The target is the bacillithiol system protein YtxJ from Carboxydocella.

Target sequence: MGKFIDVMQVEELEEILRQGGKKLFFKHSATCPISARAHQEVEQWLAERGPEQVVYRIVVQAARPVSNRLAEVSGVAHASPQVLWLDGTSPLWHTSHGQITRANLQAHIN

Starting nanobody, numbered sequentially along the chain: EVQLVESGGGQVETGGSLRLSCQASGSFEEIFKFAWFRQRPGKEREFVATIISLYNLVTYGSSVKGRFTISRDNAKSTVYLQMNSLKPEDTAVYYCYANYSIASSWGQGTQVTVSS

Computed backbone of the complex, before any changes:
Amino acid sequence: MGKFIDVMQVEELEEILRQGGKKLFFKHSATCPISARAHQEVEQWLAERGPEQVVYRIVVQAARPVSNRLAEVSGVAHASPQVLWLDGTSPLWHTSHGQITRANLQAHIN
Amino acid sequence: EVQLVESGGGQVETGGSLRLSCQASGSFEEIFKFAWFRQRPGKEREFVATIISLYNLVTYGSSVKGRFTISRDNAKSTVYLQMNSLKPEDTAVYYCYANYSIASSWGQGTQVTVSS
């Protein structure tokens, strides 16, 4: 099964992005029911993926600077919940709110 | 559930060194991120260092970079923080953090006191 890695500091985000390659980010709002449902969808998807699958999780209330920096470098306007599939800083795909589903993750993340 | 136990704290003079350890135990397949945070008197908890084993990624807070080194021993499920050139400003409770599967855990903390 895949895993979440919490990104809690801008320095962590910048080092992750410097590695290059395709990275999957999930902005999560701990107090929002829509975000809770999106989180469950990502969990269900991760359960079906191999152990190398990573989702970089940003809990917005606890890591606002990370969320802001991700929007800045990617050019994708902030949303919460939000999924961003990036190659380096270039967005390959992103979606938000009710469109964050197991099916959409399966269709776009390879 | 993962339990984290810090050790190695204590009192040391300015310019001295300490090595903190944090051992993980309990039910887990793999811990893929360890981190150290600290809380100085009257301050918010602040980031010190992280090691993400999946990508061998190591990151430091600006106030400790060059002086502190994070490392891990996977066989012992243990993370270390080597603290050199200690300053009175490093006086804090140091907390271990671990990220595993879809969950995370914090340790209870260990006190580091740097005297002038």

All structures and effects on binding described here come from computational prediction, and none from experiment.

## Variant 1

With Glu30Asp + Phe32Leu + Asn99Gln, predicted binding stays put relative to the reference, initially the starting nanobody. In CDR3, Asn99 hydrogen-bonds to the backbone of target Asp6; the longer Gln99 also reaches that side chain and the Phe4 backbone. However, binder residues Tyr97, Ser101 and Ile102 lose contacts, perhaps cancelling the gain. The swaps are not kept.

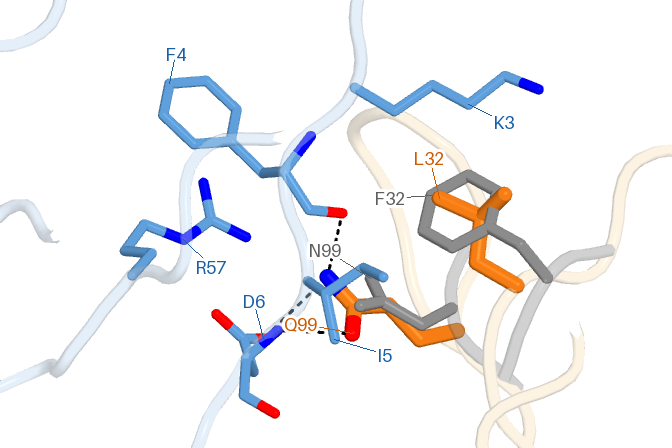
Asn99Gln and Phe32Leu beside target Lys3 to Asp6, with old side chains gray, new ones orange and target residues blue. Each close-up shows one of several predicted models, with close polar atoms joined by dashes; the text goes by what most predictions agree on, which may be fewer bonds.

## Variant 2

Once Phe32Leu + Tyr55Asn + Ile102Tyr is introduced, the nanobody is predicted to bind neither more nor less tightly. In CDR2, Asn55 trades packing on target Val54 for a hydrogen bond to Gln19. The larger Tyr102 extends from target Phe4 to Met1 and Glu43, but binder Ser101 loses its backbone bond to Phe4. The reference stands.

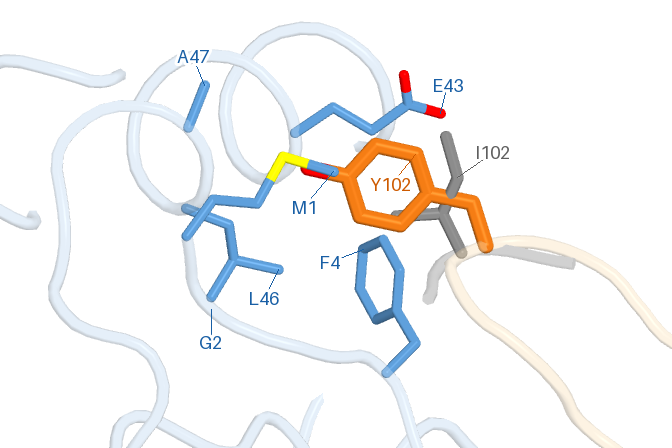
Ile102Tyr near target Met1, Phe4 and Glu43.

## Variant 3

Given Leu57Tyr + Asn99Ala + Ser104Arg, the variant is expected to fall far short of the reference. No reliable complex emerges, so explanations are tentative. Alanine cannot make Asn99's side-chain hydrogen bond, and tyrosine may fit poorly where Leu57 lies against the target helix at Glu15, Ile16 and Gln19.

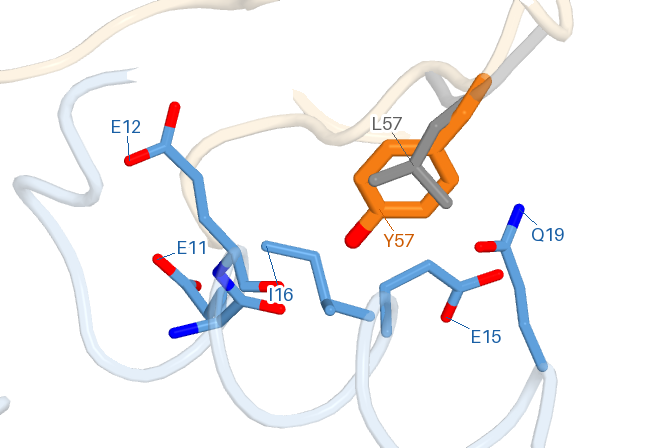
Leu57Tyr overlaid on the reference pose near target Glu15, Ile16 and Gln19.

## Variant 4

Predicted binding drops sharply with Tyr55Arg + Asn99Ile + Ser101Glu, and the model cannot place the binder with confidence. Isoleucine removes the amide that bonds to target Asp6, while the other swaps put charges beside the hydrophobic target residues Val54 and Phe4. Any of these could contribute.

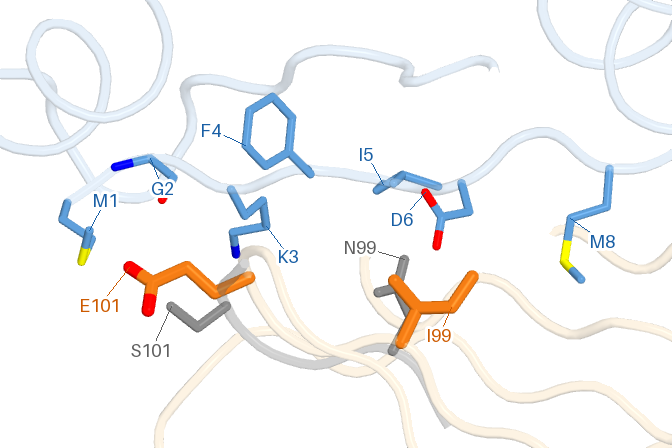
Asn99Ile and Ser101Glu overlaid on the reference pose along target Met1 to Asp6.

## Variant 5

Once Thr50Asn + Tyr97Ile + Ser104Arg is introduced, the nanobody becomes a much weaker binder in the prediction, with no dependable pose. In the reference, Thr50 hydrogen-bonds to target Glu12, and Tyr97 bonds to Asp6 while resting on Met8. Isoleucine lacks tyrosine's reach and hydroxyl, a plausible but unisolated cost.

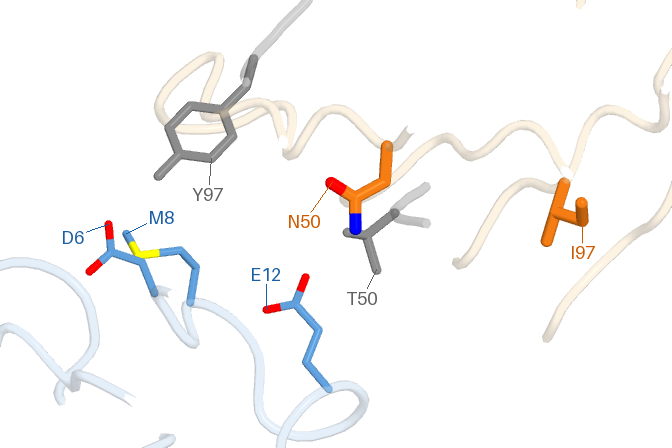
Thr50Asn and Tyr97Ile near target Asp6, Met8 and Glu12.

## Variant 6

Given Ile52Val + Leu54Glu + Ser101Tyr, the variant is expected to roughly equal the reference. Glu54 forms a salt bridge with target Lys3, but the shorter Val52 no longer holds Ile5, and binder Thr50 loses its bond to Glu12. Tyr101 preserves the backbone bond to target Phe4, which needs no particular side chain. Nothing is carried forward.

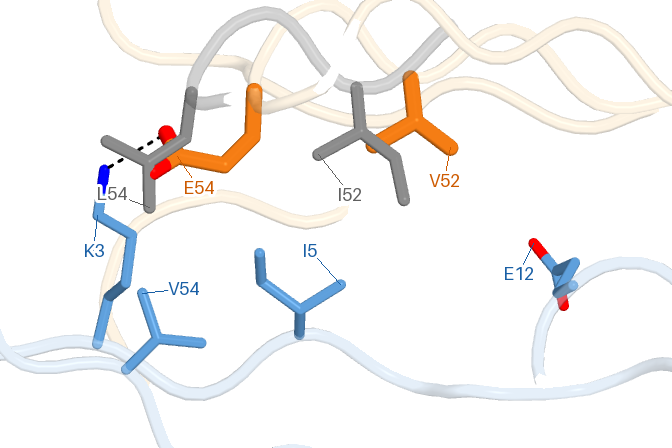
Leu54Glu and Ile52Val near target Lys3 and Ile5.

## Variant 7

With Phe32Met + Thr50Ser + Asn99Tyr, computed binding falls steeply and the pose becomes uncertain. Serine keeps a hydroxyl but loses bulk against target Glu12, and methionine replaces the ring on Lys3. The likelier problem may be a large tyrosine where a small amide meets the target backbone.

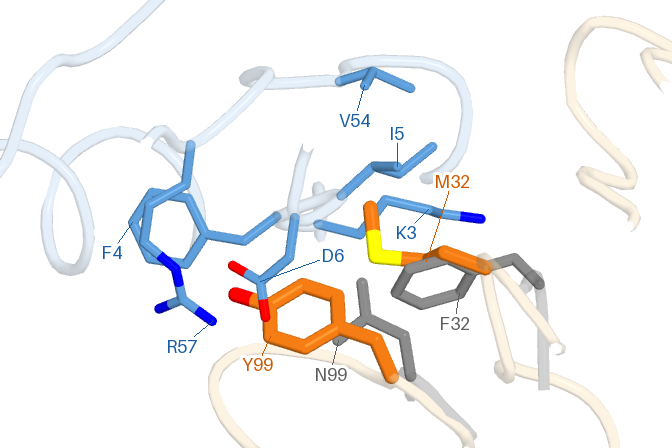
Asn99Tyr and Phe32Met overlaid on the reference pose beside target Lys3 to Asp6.

## Variant 8

Once Thr50Ile + Asn99Asp + Ser101Val is introduced, predicted affinity is far lower, without a trustworthy complex. Aspartate resembles asparagine in shape, but cannot donate its hydrogen bond and brings a negative charge toward target Asp6. Ile50 likewise has no hydroxyl to offer target Glu12.

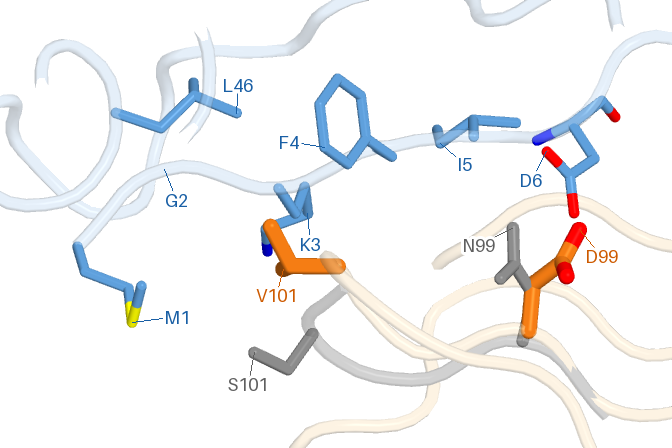
Asn99Asp and Ser101Val overlaid on the reference pose near target Phe4 and Asp6.

## Variant 9

Given Leu54Ile + Tyr55Asn + Ile102Tyr, the variant is expected to surpass the reference. Leu54 only grazed the target, whereas Ile54 settles on Ile5 and Val54. Asn55 bonds to target Gln19, and Tyr102 covers Met1, Phe4, Glu43 and Leu46, with a backbone-mediated bond to Arg57. Variant 2 shared the latter two swaps without benefit, so the difference lies in gaining Ile54, retaining Phe32, or both. This variant becomes the reference.

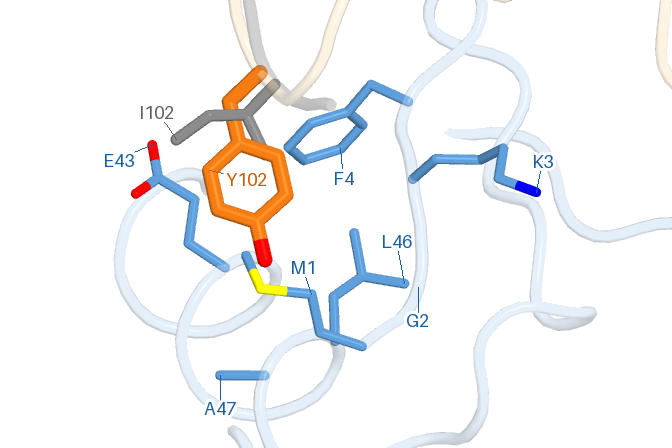
Ile102Tyr near target Met1, Phe4, Glu43 and Leu46.

## Variant 10

Predicted binding goes down greatly with Thr50Arg + Asn55Tyr + Ser101Tyr, and no pose is credible. Tyr55 gives up asparagine's bond to target Gln19, but both tyrosines were tolerated earlier. Suspicion therefore falls on Arg50, which may be too long for the space beside target Glu12 despite its complementary charge.

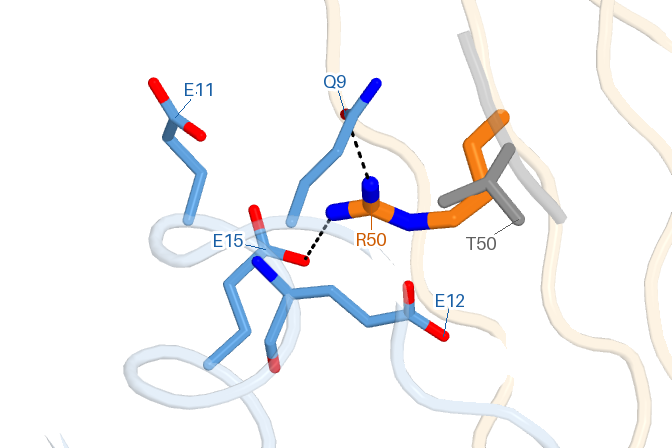
Thr50Arg near target Glu11, Glu12 and Glu15.

## Variant 11

Once Thr50Gln + Ser101Asn + Tyr102Phe is introduced, the nanobody is modelled as a weaker binder. Gln50 touches target Glu12 without threonine's hydrogen bond, and Phe102 keeps tyrosine's packing but not the bond to Arg57. Position 101 remains marginal. Binder Ile54 and Asn55 also lose packing, suggesting a broader loosening.

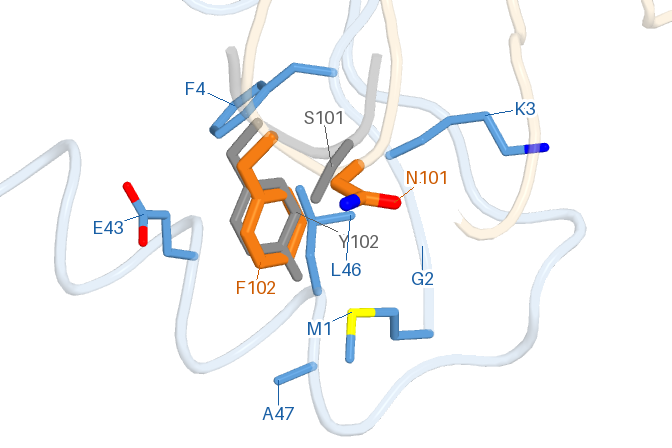
Tyr102Phe and Ser101Asn near target Met1, Phe4, Glu43 and Leu46.

## Variant 12

Given Leu57Arg + Asn99Phe + Tyr102Lys, the variant is expected to bind far less well, and its placement is unresolved. Charged chains replace the leucine on target Ile16 and the ring on Phe4, while position 99 again loses its hydrogen-bond donor. Their individual costs cannot be separated.

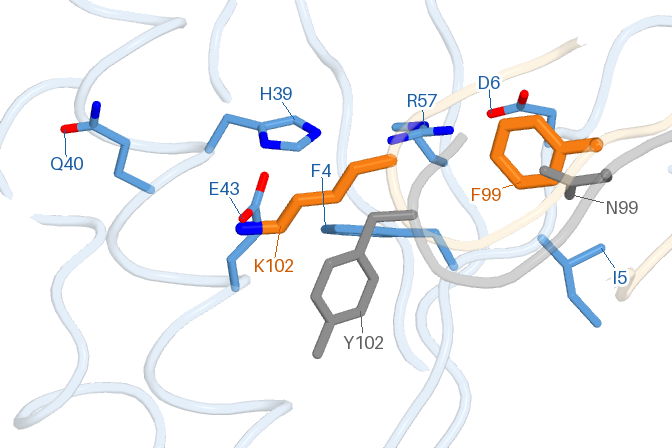
Tyr102Lys and Asn99Phe overlaid on the reference pose near target Phe4, Asp6 and Glu43.

## Variant 13

With Ile54Val + Thr59Ser + Tyr102Trp, predicted binding goes down. Val54 preserves isoleucine's contacts, while Ser59 exchanges packing on target Glu11 and Glu12 for a bond to the Glu11 backbone. Trp102 keeps target Phe4 and finds His39 but leaves Met1, Glu43, Leu46 and Arg57, so the larger ring apparently fits less well. Binder Tyr97 also loses its bond to Asp6.

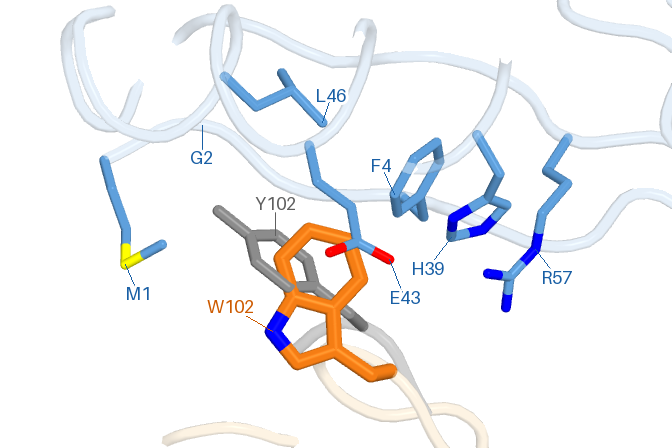
Tyr102Trp near target Phe4, His39 and Glu43.

## Variant 14

Once Phe32Leu + Lys33Arg + Ile54Arg is introduced, computed affinity is much weaker and no convincing complex forms. Lys33 in CDR1 links the target's Asp6 backbone to Glu12, a geometry that arginine's broader tip may not reproduce. Arg54 also puts charge against target Ile5 and Val54, close to the positive Lys3.

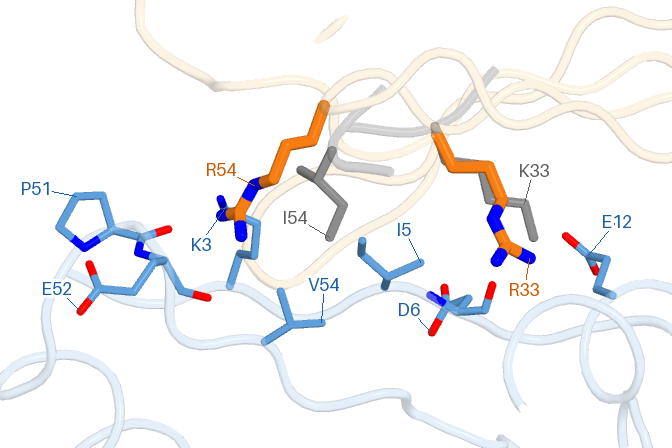
Lys33Arg and Ile54Arg overlaid on the reference pose near target Ile5, Asp6, Glu12 and Val54.

## Variant 15

Given Phe32Leu + Asn99Gln + Ala103Gly, the variant is expected to surpass the reference by a wide margin. Gln99 adds bonds to the target's Phe4 backbone and Asp6 side chain, and packs against Ile5. Leu32 keeps phenylalanine's contacts, and Gly103 makes no steady ones. Binder Glu30 gains a salt bridge to target Lys3, although Thr50's bond to Glu12 and some packing are lost.

Variant 1 also carried Leu32 and Gln99, so their benefit seems to depend on context: the retained Glu30, the flexible glycine or the swaps from variant 9. This variant becomes the reference.

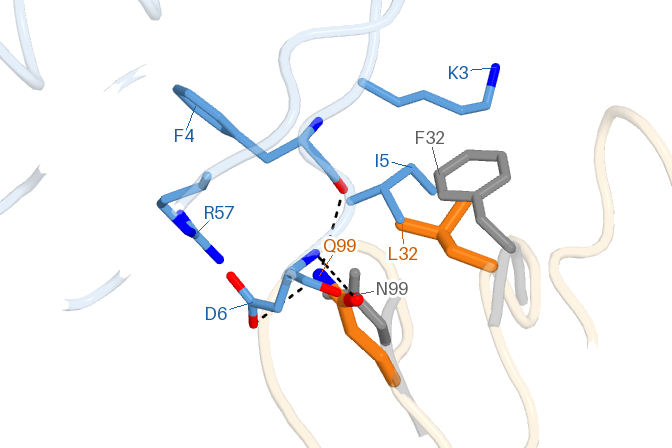
Asn99Gln and Phe32Leu beside target Lys3, Phe4, Ile5 and Asp6.

## Variant 16

Predicted binding declines markedly with Glu30Asp + Ile52His + Leu57Phe. Asp30 loses the salt bridge to target Lys3, presumably because it is shorter. His52 abandons packing on target Ile5 for a hydrogen bond to Glu12, and Phe57 keeps Glu15 and Ile16 but loses Gln19. One new polar contact does not appear to repay these losses.

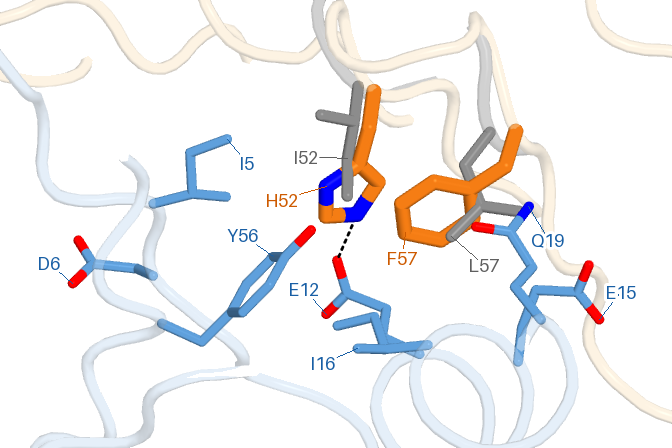
Leu57Phe and Ile52His near target Ile5, Glu12, Ile16 and Gln19.

## Variant 17

Once Leu32Thr + Ile54Leu + Val58Ser is introduced, the nanobody is predicted to bind more weakly. The smaller Thr32 keeps target Lys3 but loses Ile5, and Leu54 only brushes Glu52 and Val54, where isoleucine packed. Position 58 stays peripheral. Binder Ser101 gains a bond to the target's Phe4 backbone, but Gln99 loses its own.

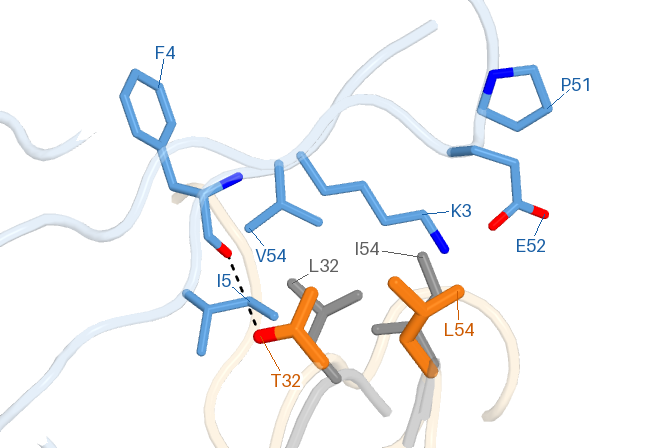
Leu32Thr and Ile54Leu near target Lys3, Ile5, Glu52 and Val54.

## Variant 18

Given Glu30Tyr + Ile52Tyr + Ile54Val, the variant is expected to fall well below the reference, with no secure pose. Tyr30 cannot form a salt bridge with target Lys3, and Tyr52 may crowd Ile5. Val54 kept its contacts in variant 13, making it a less likely cause.

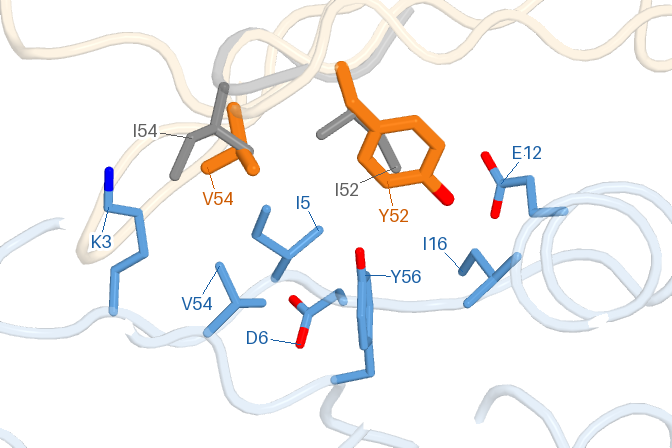
Ile54Val and Ile52Tyr near target Ile5, Ile16 and Val54.

## Variant 19

With Leu32Glu + Ile52Leu + Thr59Lys, predicted binding drops heavily and the pose is again unreliable. Glu32 brings charge against target Ile5, and Leu52 reshapes another contact with that residue. Lys59 might complement target Glu11, Glu12 and Glu15, but may not fit where the compact threonine sits.

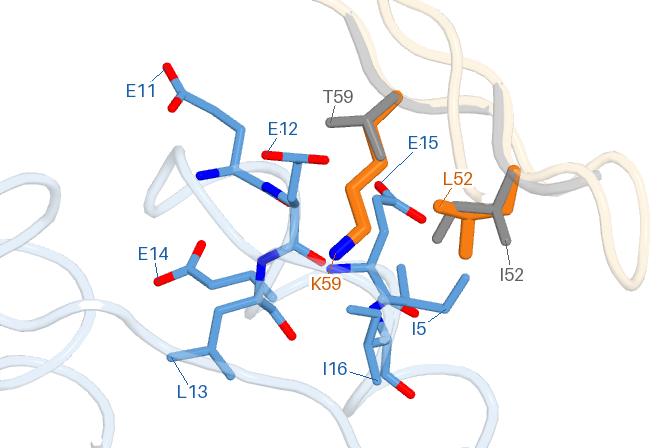
Thr59Lys and Ile52Leu overlaid on the reference pose near target Ile5, Glu11, Glu12 and Glu15.

## What the target asks of a binder

The best design is variant 15, carrying Phe32Leu + Leu54Ile + Tyr55Asn + Asn99Gln + Ile102Tyr + Ala103Gly. It has a confidently modelled interface and is predicted to bind far better than the starting nanobody.

Final sequence: EVQLVESGGGQVETGGSLRLSCQASGSFEEILKFAWFRQRPGKEREFVATIISINNLVTYGSSVKGRFTISRDNAKSTVYLQMNSLKPEDTAVYYCYAQYSYGSSWGQGTQVTVSS

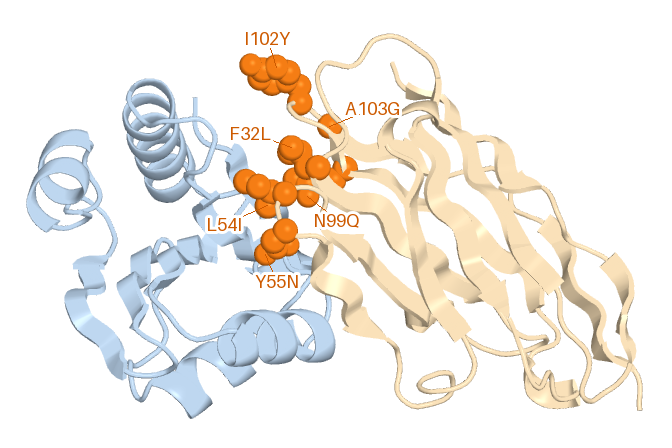
The final complex, with the target pale blue, the binder pale orange and the changed side chains as orange spheres.

The predictions favor a binder that grips both the target strand from Lys3 to Asp6 and the helix from Glu11 to Gln19. On the strand, they favor an amide at binder position 99, with glutamine reaching furthest, and a glutamate at position 30 for target Lys3. Binder Lys33 joins the two regions through Asp6 and Glu12.

Around these polar contacts, medium aliphatic side chains suit the models: Leu32 and Ile52 on target Ile5, Ile54 on Glu52 and Val54, and Leu57 on Ile16. Compact Thr50 and Thr59 lie against the helix's glutamates, while Phe47 and Tyr97 cover the Met8–Gln9 loop. Asn55 and Tyr102 arrived with an improvement but are not among the final model's main contacts.

The predictions disfavor losing the amide at 99, replacing Thr50, placing rings at 52 or 57, and adding long cationic side chains merely because the target surface is acidic. Since every swap came with others, these preferences are inferences from combinations.